# A nanobody against a bacterial MmcQ/YjbR family DNA-binding protein

A tryptophan on a helix marks this site on a bacterial MmcQ/YjbR family DNA-binding protein. Acidic residues precede it along the helix and basic ones follow, while a proline-rich loop and another helix lie alongside.

Target sequence: MERAAEPAERFRRLCLALPEAYEQETWGSATYRVRGRIFAMQGGEARAVTVTCKSPPGVRDAMVQEDPGRFYVPPYVGPKGWIGVRLSSAVDWAELADLIEWSYRATAPKRVAARLDGAGR

Starting nanobody: QVQLQESGGGLVQAGGSLRLSCAASGSTSRVYRMGWYRQAPGKQRELVAVIFEGFGVAADSVKGRFTISRDNAKNTVYLQMDSLRPEDTAVYYCNAYVNGEGLQEYWGQGTQVTVSS

This is the structural model for those sequences.
Amino acid sequence: MERAAEPAERFRRLCLALPEAYEQETWGSATYRVRGRIFAMQGGEARAVTVTCKSPPGVRDAMVQEDPGRFYVPPYVGPKGWIGVRLSSAVDWAELADLIEWSYRATAPKRVAARLDGAGR
Amino acid sequence: QVQLQESGGGLVQAGGSLRLSCAASGSTSRVYRMGWYRQAPGKQRELVAVIFEGFGVAADSVKGRFTISRDNAKNTVYLQMDSLRPEDTAVYYCNAYVNGEGLQEYWGQGTQVTVSS
Repeated sequence: MERAAEPAERFRRLCLALPEAYEQETWGSATYRVRGRIFAMQGGEARAVTVTCKSPPGVRDAMVQEDPGRFYVPPYVGPKGWIGVRLSSAVDWAELADLIEWSYRATAPKRVAARLDGAGR
Repeated sequence: QVQLQESGGGLVQAGGSLRLSCAASGSTSRVYRMGWYRQAPGKQRELVAVIFEGFGVAADSVKGRFTISRDNAKNTVYLQMDSLRPEDTAVYYCNAYVNGEGLQEYWGQGTQVTVSS
């Protein structure tokens, strides 16, 4: 039943499409890393999967205030400015891809992230 | 190297409007994201608005009153500020993230906005 796992699997594919990104299980949940550093994580319960990634300053709080049904302040990494996203049936995938890309670019070494730039898209 | 130049600040009465501009110059073919932050006296710098590829984000305190837009051909971001209030008084800073050698962050010098009652 391919359709039942789509949100979490789609998130996984978005993360793994980035240069040198890899998945590593940490404390029972998938983390997505580049050169050892985490840029995105899966969380939540099996029925209510969430994802987290880094956010530009202030953006997490603004998004949570506008739509707390889709966004939240995650435990543990929230003080570091990470944003939580609920993978409910209302996922805006273009929006999530933009957030993931920002987190990746803020995490990856400059030379690795450069593979996403206009010269190498 | 990227340089950011803000313009459009000034003194305005409450209820009035201003339009801020931030032009990026230098190695601008790789400007990725641009946005506006502000800092009032005695406060920390805070988000005003940022524009992503497919969406924009604005702080709740300015939502409905401020509109961010961009002209990618000119590497310029605009902040249309309507229904201004005295609490909008601050130095407004443009920032940009630049692609090409990883993510590099640049800031303008700031432009003062003063809203009188």

Every structure and outcome here was predicted by computation, and none was checked in the laboratory. Residues are numbered sequentially along each chain, without an antibody numbering scheme.

At the start, the binder's CDR2 loop lay against target Val59, Met63 and Asp98, while CDR1 and CDR3 met target Trp102 and Arg105. Each step mutated the best design so far, called the template.

## CDR3 and the target's basic residues

Step 1 changed asparagine 99 to phenylalanine and glutamate 101 to aspartate in CDR3, and the design ranked worse. Binder Asn99 had hydrogen-bonded to target Arg105 and rested against Asp117, while the binder's Glu101 had grazed target Lys110 and Ala114. The mutant could not be placed reliably on the target, leaving no new contacts to interpret. The template stayed unchanged.

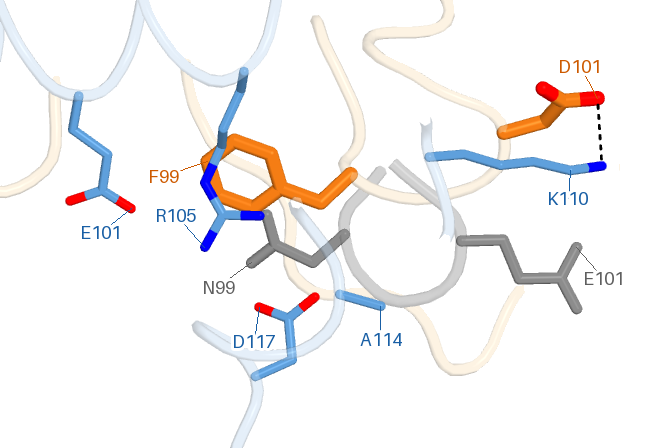
Asparagine 99 to phenylalanine and glutamate 101 to aspartate near target Arg105, Lys110 and Asp117, with old side chains gray, new ones orange and target residues blue. Here and below, any dashes link polar atoms that lie close in one sampled model; the discussion ignores those that don't recur across predictions.

## CDR1, CDR2 and the acidic helix

In step 2, glycine 54 to threonine in CDR2 was predicted to strengthen binding greatly. Glycine had offered only a backbone hydrogen bond to target Asp98. Threonine kept it, packed against target Ala94 and Asp98, and added hydrogen bonds to Asp98 and the Ala94 backbone. Its short, hydroxyl-bearing side chain probably suited the helix surface. Binder Glu53 also gained a backbone hydrogen bond to target Asp98, and this design became the template.

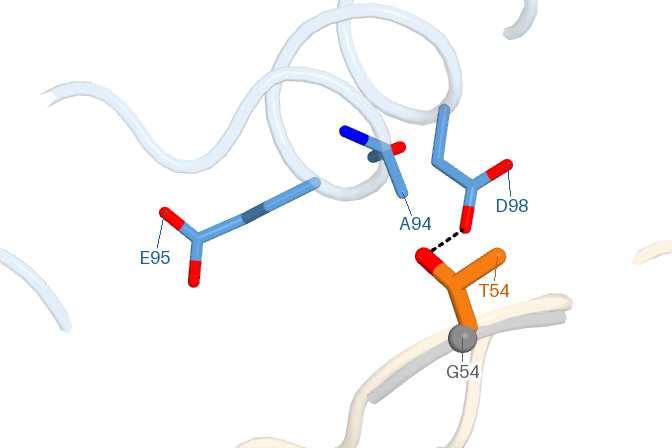
Glycine 54 to threonine beside target Ala94, Glu95 and Asp98.

Step 3 combined valine 31 to serine with glutamate 53 to lysine, and ranked better. Neither residue at CDR1 position 31 held a steady contact. Position 53 traded its backbone bond to target Asp98 for a salt bridge with target Glu101. A positive charge facing this acidic patch plausibly outweighed its closeness to target Arg105 and the loss of binder Asp60's contact with target Gln65, though the mutations were not separated. Both were carried forward.

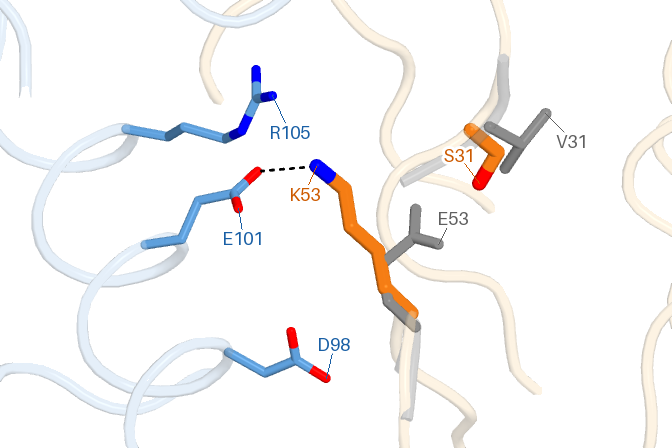
Glutamate 53 to lysine and valine 31 to serine, with target Asp98, Glu101 and Arg105.

Lysine 53 to arginine and threonine 54 to arginine, in step 4, were together predicted to strengthen binding. Binder Arg53 formed salt bridges with target Asp98 and Glu101, as its broad guanidinium group allows, while Arg54 gave up threonine's hydrogen bonds and only brushed the helix. The nanobody shifted, bringing its Arg33 to the backbone of target Pro57 and its Phe55 onto target Val59 and Ala62, while its Tyr32 lost packing. The gain may have come from this whole rearrangement. Both arginines entered the template.

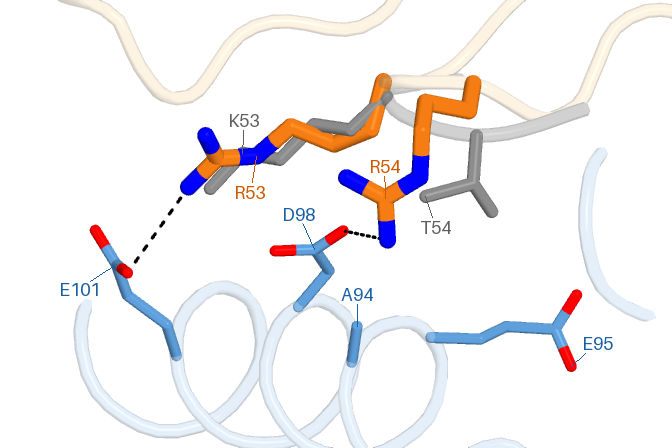
Threonine 54 to arginine and lysine 53 to arginine near target Asp98 and Glu101, with the old binder laid onto the new pose.

Step 5, tyrosine 32 to phenylalanine with arginine 53 to tyrosine, ranked far worse. Binder Tyr53 lay against target Glu95 and Asp98 but, being neutral, could not replace the salt bridges. Position 32 lost only a faint touch on target Trp102, and the binder moved. The missing charge seemed the likelier cause, although it was not isolated. Neither mutation was kept.

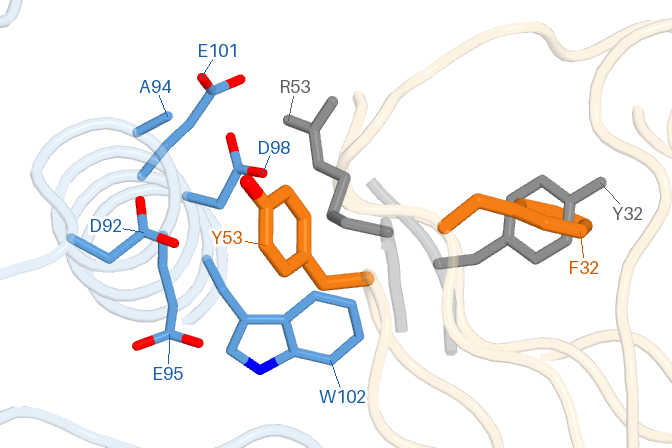
Arginine 53 to tyrosine and tyrosine 32 to phenylalanine, with target Glu95, Asp98, Glu101 and Trp102.

## The surface around target Val59 and Trp102

Phenylalanine 55 to leucine, alone in step 6, was predicted to weaken binding and was dropped. The CDR2 ring had spread across target Val59, Ala62, Met63 and Glu66, whereas leucine reached only Met63. Leucine is also hydrophobic, so this patch appeared to need the breadth of the ring.

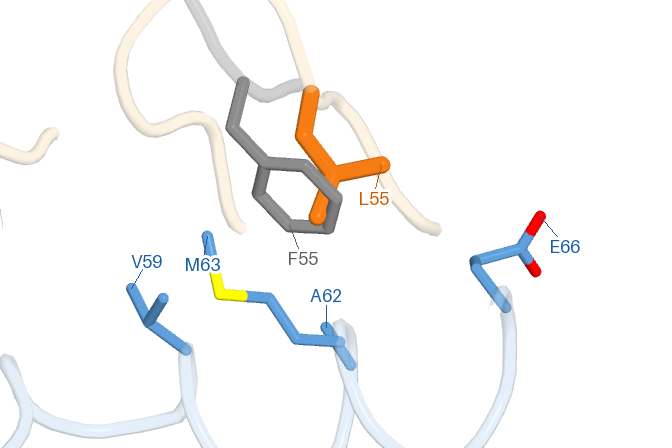
Phenylalanine 55 to leucine against target Val59, Ala62, Met63 and Glu66.

Step 7 changed arginine 30 to valine and tyrosine 32 to isoleucine in CDR1; the design ranked far worse and was set aside. Position 30 had no stable contact either way, and binder Ile32 actually packed against target Trp102, which tyrosine had only skimmed. The cost may have arisen elsewhere: despite some new packing, binder Arg53 lost target Glu101, binder Phe55 left target Val59, and binder Asn99 lost a hydrogen bond to the Trp102 backbone.

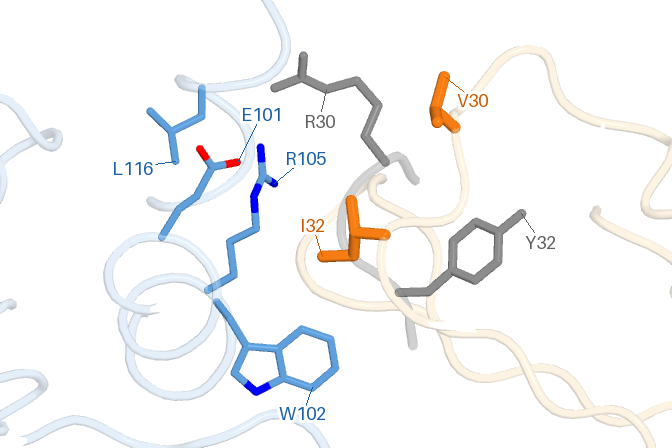
Arginine 30 to valine and tyrosine 32 to isoleucine near target Glu101, Trp102 and Arg105.

With valine 57 to aspartate in step 8, predicted binding weakened sharply. This CDR2 valine had rested on target Ala62 and Glu66, but aspartate retained only Ala62. A carboxylate beside Glu66 was probably repelled, and would be costly to strip of water. The nanobody shifted, its Phe52 leaving target Trp102 and its Arg53 leaving target Glu101. Valine stayed in the template.

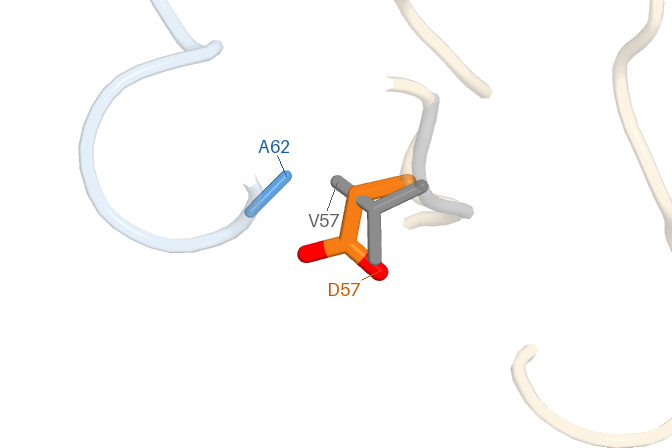
Valine 57 to aspartate beside target Ala62, with the old binder laid onto the new pose.

## Along the helix, from target Lys110 to Ala94

Step 9 repeated asparagine 99 to phenylalanine and glutamate 101 to aspartate, and on this template the pair ranked better. Binder Phe99 gave up asparagine's hydrogen bond to the target Trp102 backbone but still covered Trp102, Arg105 and Ala106, now with a larger nonpolar surface. Binder Asp101 kept glutamate's packing on target Lys110 and added a salt bridge. Either could have helped, and both were adopted. The contrast with step 1 suggested that the intervening mutations had positioned CDR3 to accept them.

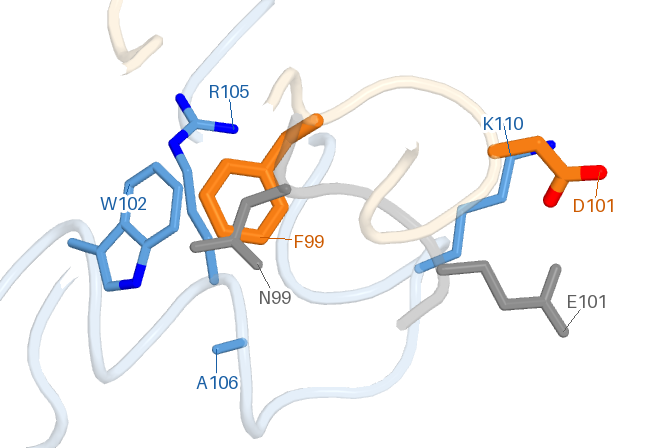
Asparagine 99 to phenylalanine and glutamate 101 to aspartate, with target Trp102, Arg105, Ala106 and Lys110.

Step 10 reverted arginine 54 to threonine and ranked far worse, so arginine remained. Binder Arg54 had held no steady contact, while threonine recovered its hydrogen bonds to target Ala94 and Asp98. However, the binder shifted, pulling its Arg33 off target Pro56 and Pro57 and its Phe55 off target Val59. Threonine apparently favored a placement like the earlier one, useful in step 2 but poorly matched to the later mutations. Richer local contacts did not guarantee a better interface.

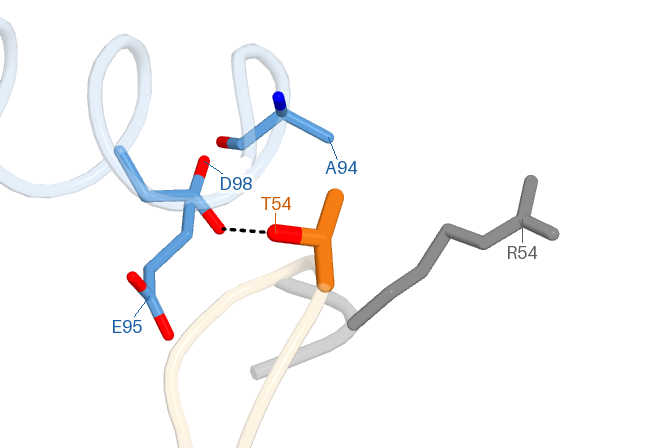
Arginine 54 to threonine near target Ala94, Glu95 and Asp98, with the old binder laid onto the new pose.

## The proline loop and its neighboring helices

Arginine 33 to serine and phenylalanine 55 to leucine, paired in step 11, were predicted to weaken binding greatly and were discarded. In CDR1, Arg33 had lain against target Pro56, Pro57 and Trp102 and hydrogen-bonded to the Pro57 backbone; serine scarcely reached Trp102. Binder Leu55 met only target Met63 and Glu95. Since leucine alone had cost less on the previous template, shortening residue 33 probably added to the damage.

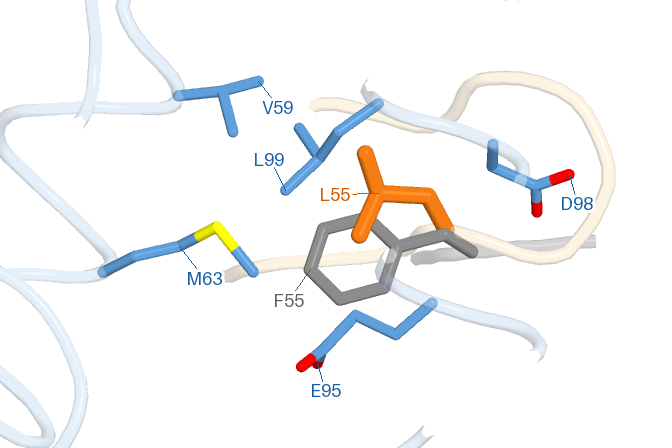
Phenylalanine 55 to leucine near target Val59, Met63 and Glu95, with the old binder laid onto the new pose.

Step 12 changed tyrosine 97 to leucine and glycine 100 to aspartate in CDR3, leaving the ranking about the same. Binder Leu97 kept tyrosine's contact with target Pro57 but lost Trp102, and position 100 lost a glancing touch on target Lys110. The contacts did not clearly explain why these losses were tolerated. The template was retained.

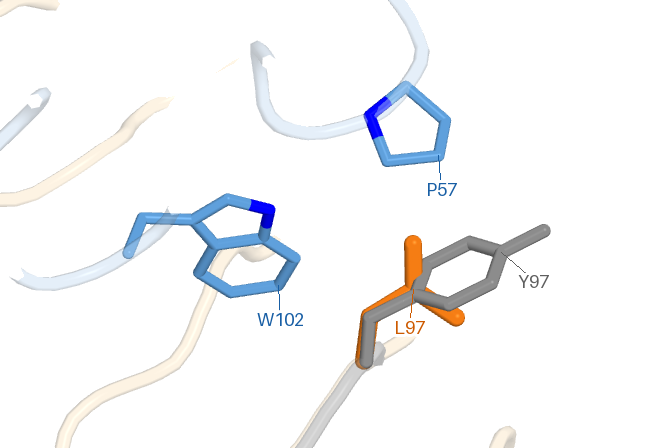
Tyrosine 97 to leucine beside target Pro57 and Trp102.

In step 13, phenylalanine 55 to leucine was tried alone on the current template and ranked worse. Contact with target Val59, Ala62, Met63 and Glu66 again shrank to Met63, so phenylalanine stayed. The drop was smaller than in step 11, supporting a separate contribution from binder Arg33.

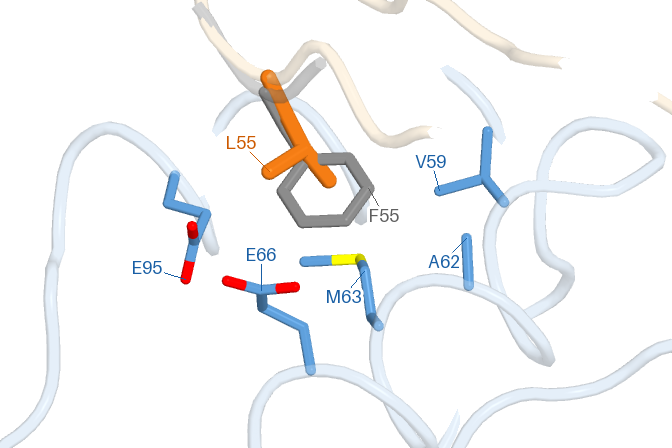
Phenylalanine 55 to leucine among target Val59, Ala62, Met63 and Glu66.

Step 14, phenylalanine 99 to serine with glycine 102 to asparagine, was predicted to weaken binding. Binder Ser99 hydrogen-bonded to the backbone of target Trp102 and Ala106 but lost the ring's packing on Ala106. Binder Asn102 lacked glycine's light touch on target Lys110, and binder Asp101 lost its salt bridge to that lysine. The new hydrogen bonds apparently could not repay these losses, and neither mutation was kept.

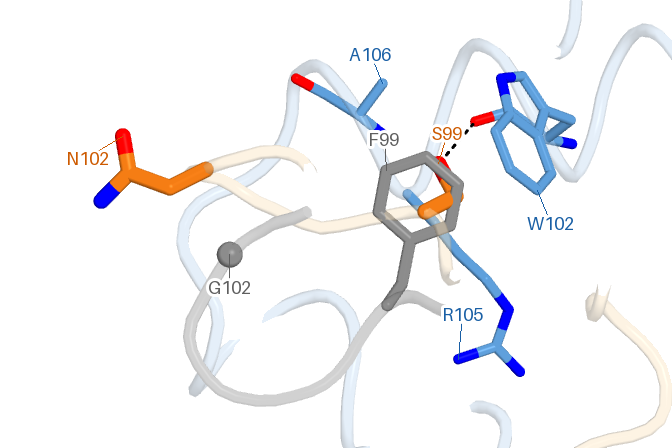
Phenylalanine 99 to serine and glycine 102 to asparagine near target Trp102, Arg105 and Ala106, with the old binder laid onto the new pose.

## The center and rim of the site

Step 15 paired arginine 54 to threonine with alanine 58 to tyrosine, and ranked far worse. Position 58 merely exchanged a faint contact with target Gln65 for one with Ala62. Unlike arginine, binder Thr54 engaged target Ala94 and Asp98, but the nanobody shifted, breaking its Arg33 hydrogen bond to target Pro57 and its Arg53 salt bridge to target Glu101. Step 10 suggested that threonine alone could explain the fall. The template stood.

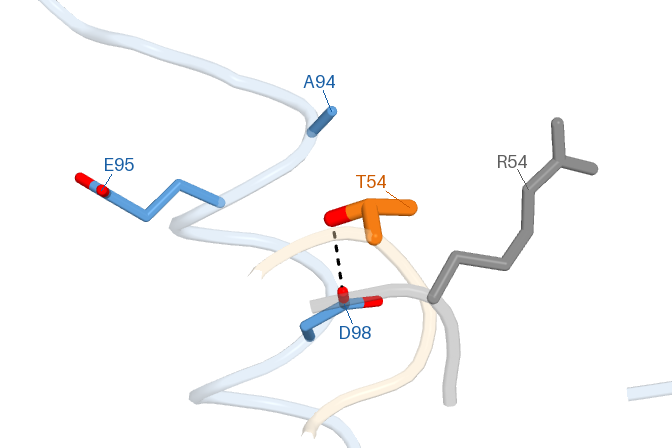
Arginine 54 to threonine beside target Ala94, Glu95 and Asp98, with the old binder laid onto the new pose.

Tyrosine 32 to phenylalanine and phenylalanine 52 to proline, in step 16, brought a large loss in predicted binding. Binder Phe52 had nestled among target Pro56, Val59, Asp98, Leu99 and Trp102. Proline held none of them, and position 32 lost its slight contact with Trp102. The binder moved and its Arg53 salt bridges broke. Removing a central ring while constraining the CDR2 backbone was a plausible cause, though not an isolated one. Both mutations were rejected.

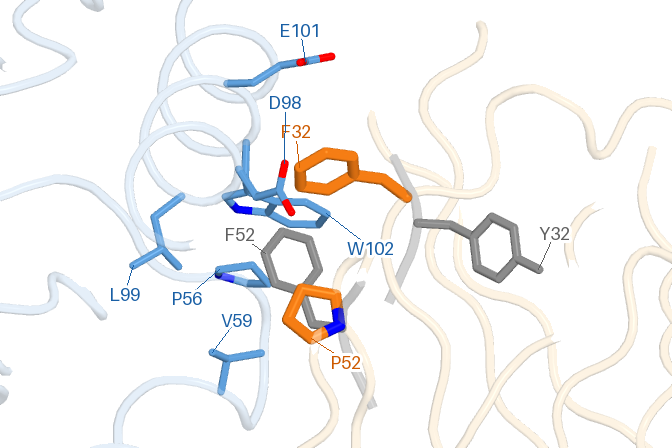
Phenylalanine 52 to proline and tyrosine 32 to phenylalanine, with target Pro56, Val59, Asp98, Leu99 and Trp102.

Step 17 changed arginine 30 to proline and tyrosine 97 to phenylalanine, and predicted binding was essentially unchanged. Binder Phe97 preserved the packing on target Pro57 and Trp102, suggesting that the hydroxyl was dispensable. Binder Arg30 had by now formed a salt bridge with target Asp117, which proline removed at no evident net cost. The template was left as it was.

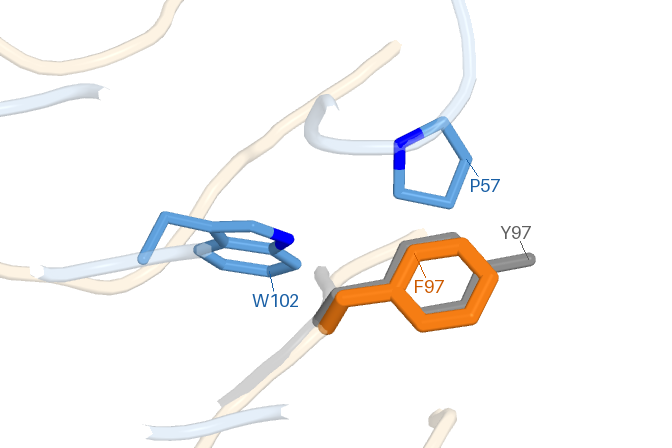
Tyrosine 97 to phenylalanine against target Pro57 and Trp102.

## The whole interface

The best design came from step 9 and ranked far better than the start. Its net mutations were valine 31 to serine, glutamate 53 to arginine, glycine 54 to arginine, asparagine 99 to phenylalanine and glutamate 101 to aspartate.

Final nanobody: QVQLQESGGGLVQAGGSLRLSCAASGSTSRSYRMGWYRQAPGKQRELVAVIFRRFGVAADSVKGRFTISRDNAKNTVYLQMDSLRPEDTAVYYCNAYVFGDGLQEYWGQGTQVTVSS

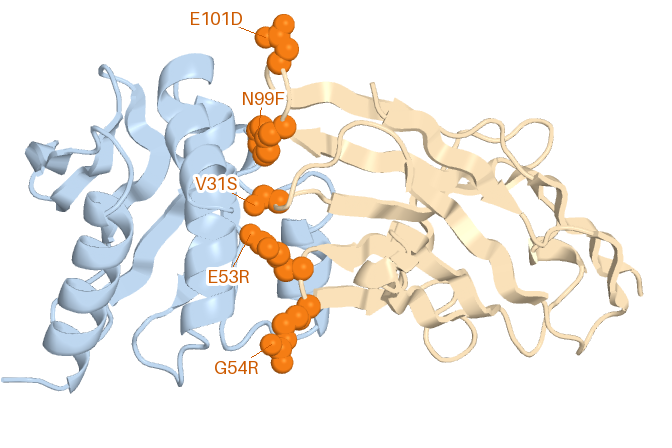
The final complex, with the target pale blue, the binder pale orange and side chains that differ from the start as orange spheres.

The predictions favored an aromatic core: binder Phe52 between the target's proline loop and tryptophan helix, binder Phe55 across target Val59, Ala62 and Met63, and binder Phe99 over target Trp102 and Ala106. Around it they favored complementary charges, with binder Arg53 facing target Asp98 and Glu101, and binder Asp101 facing target Lys110. Phe99 and Asp101 were introduced only as a pair, which helped only after the earlier mutations. The long binder Arg33 appeared valuable for reaching the target Pro57 backbone, as did a small nonpolar residue at binder position 57. Binder position 97 was more tolerant.

The predictions argued against shrinking binder residues 33 or 55, placing an acid at 57 and, less directly, putting proline at 52 or removing the charge at 53. At position 54, threonine beat glycine early on, but in the final design the predictions strongly favored arginine, seemingly because it let the rest of the interface settle into place.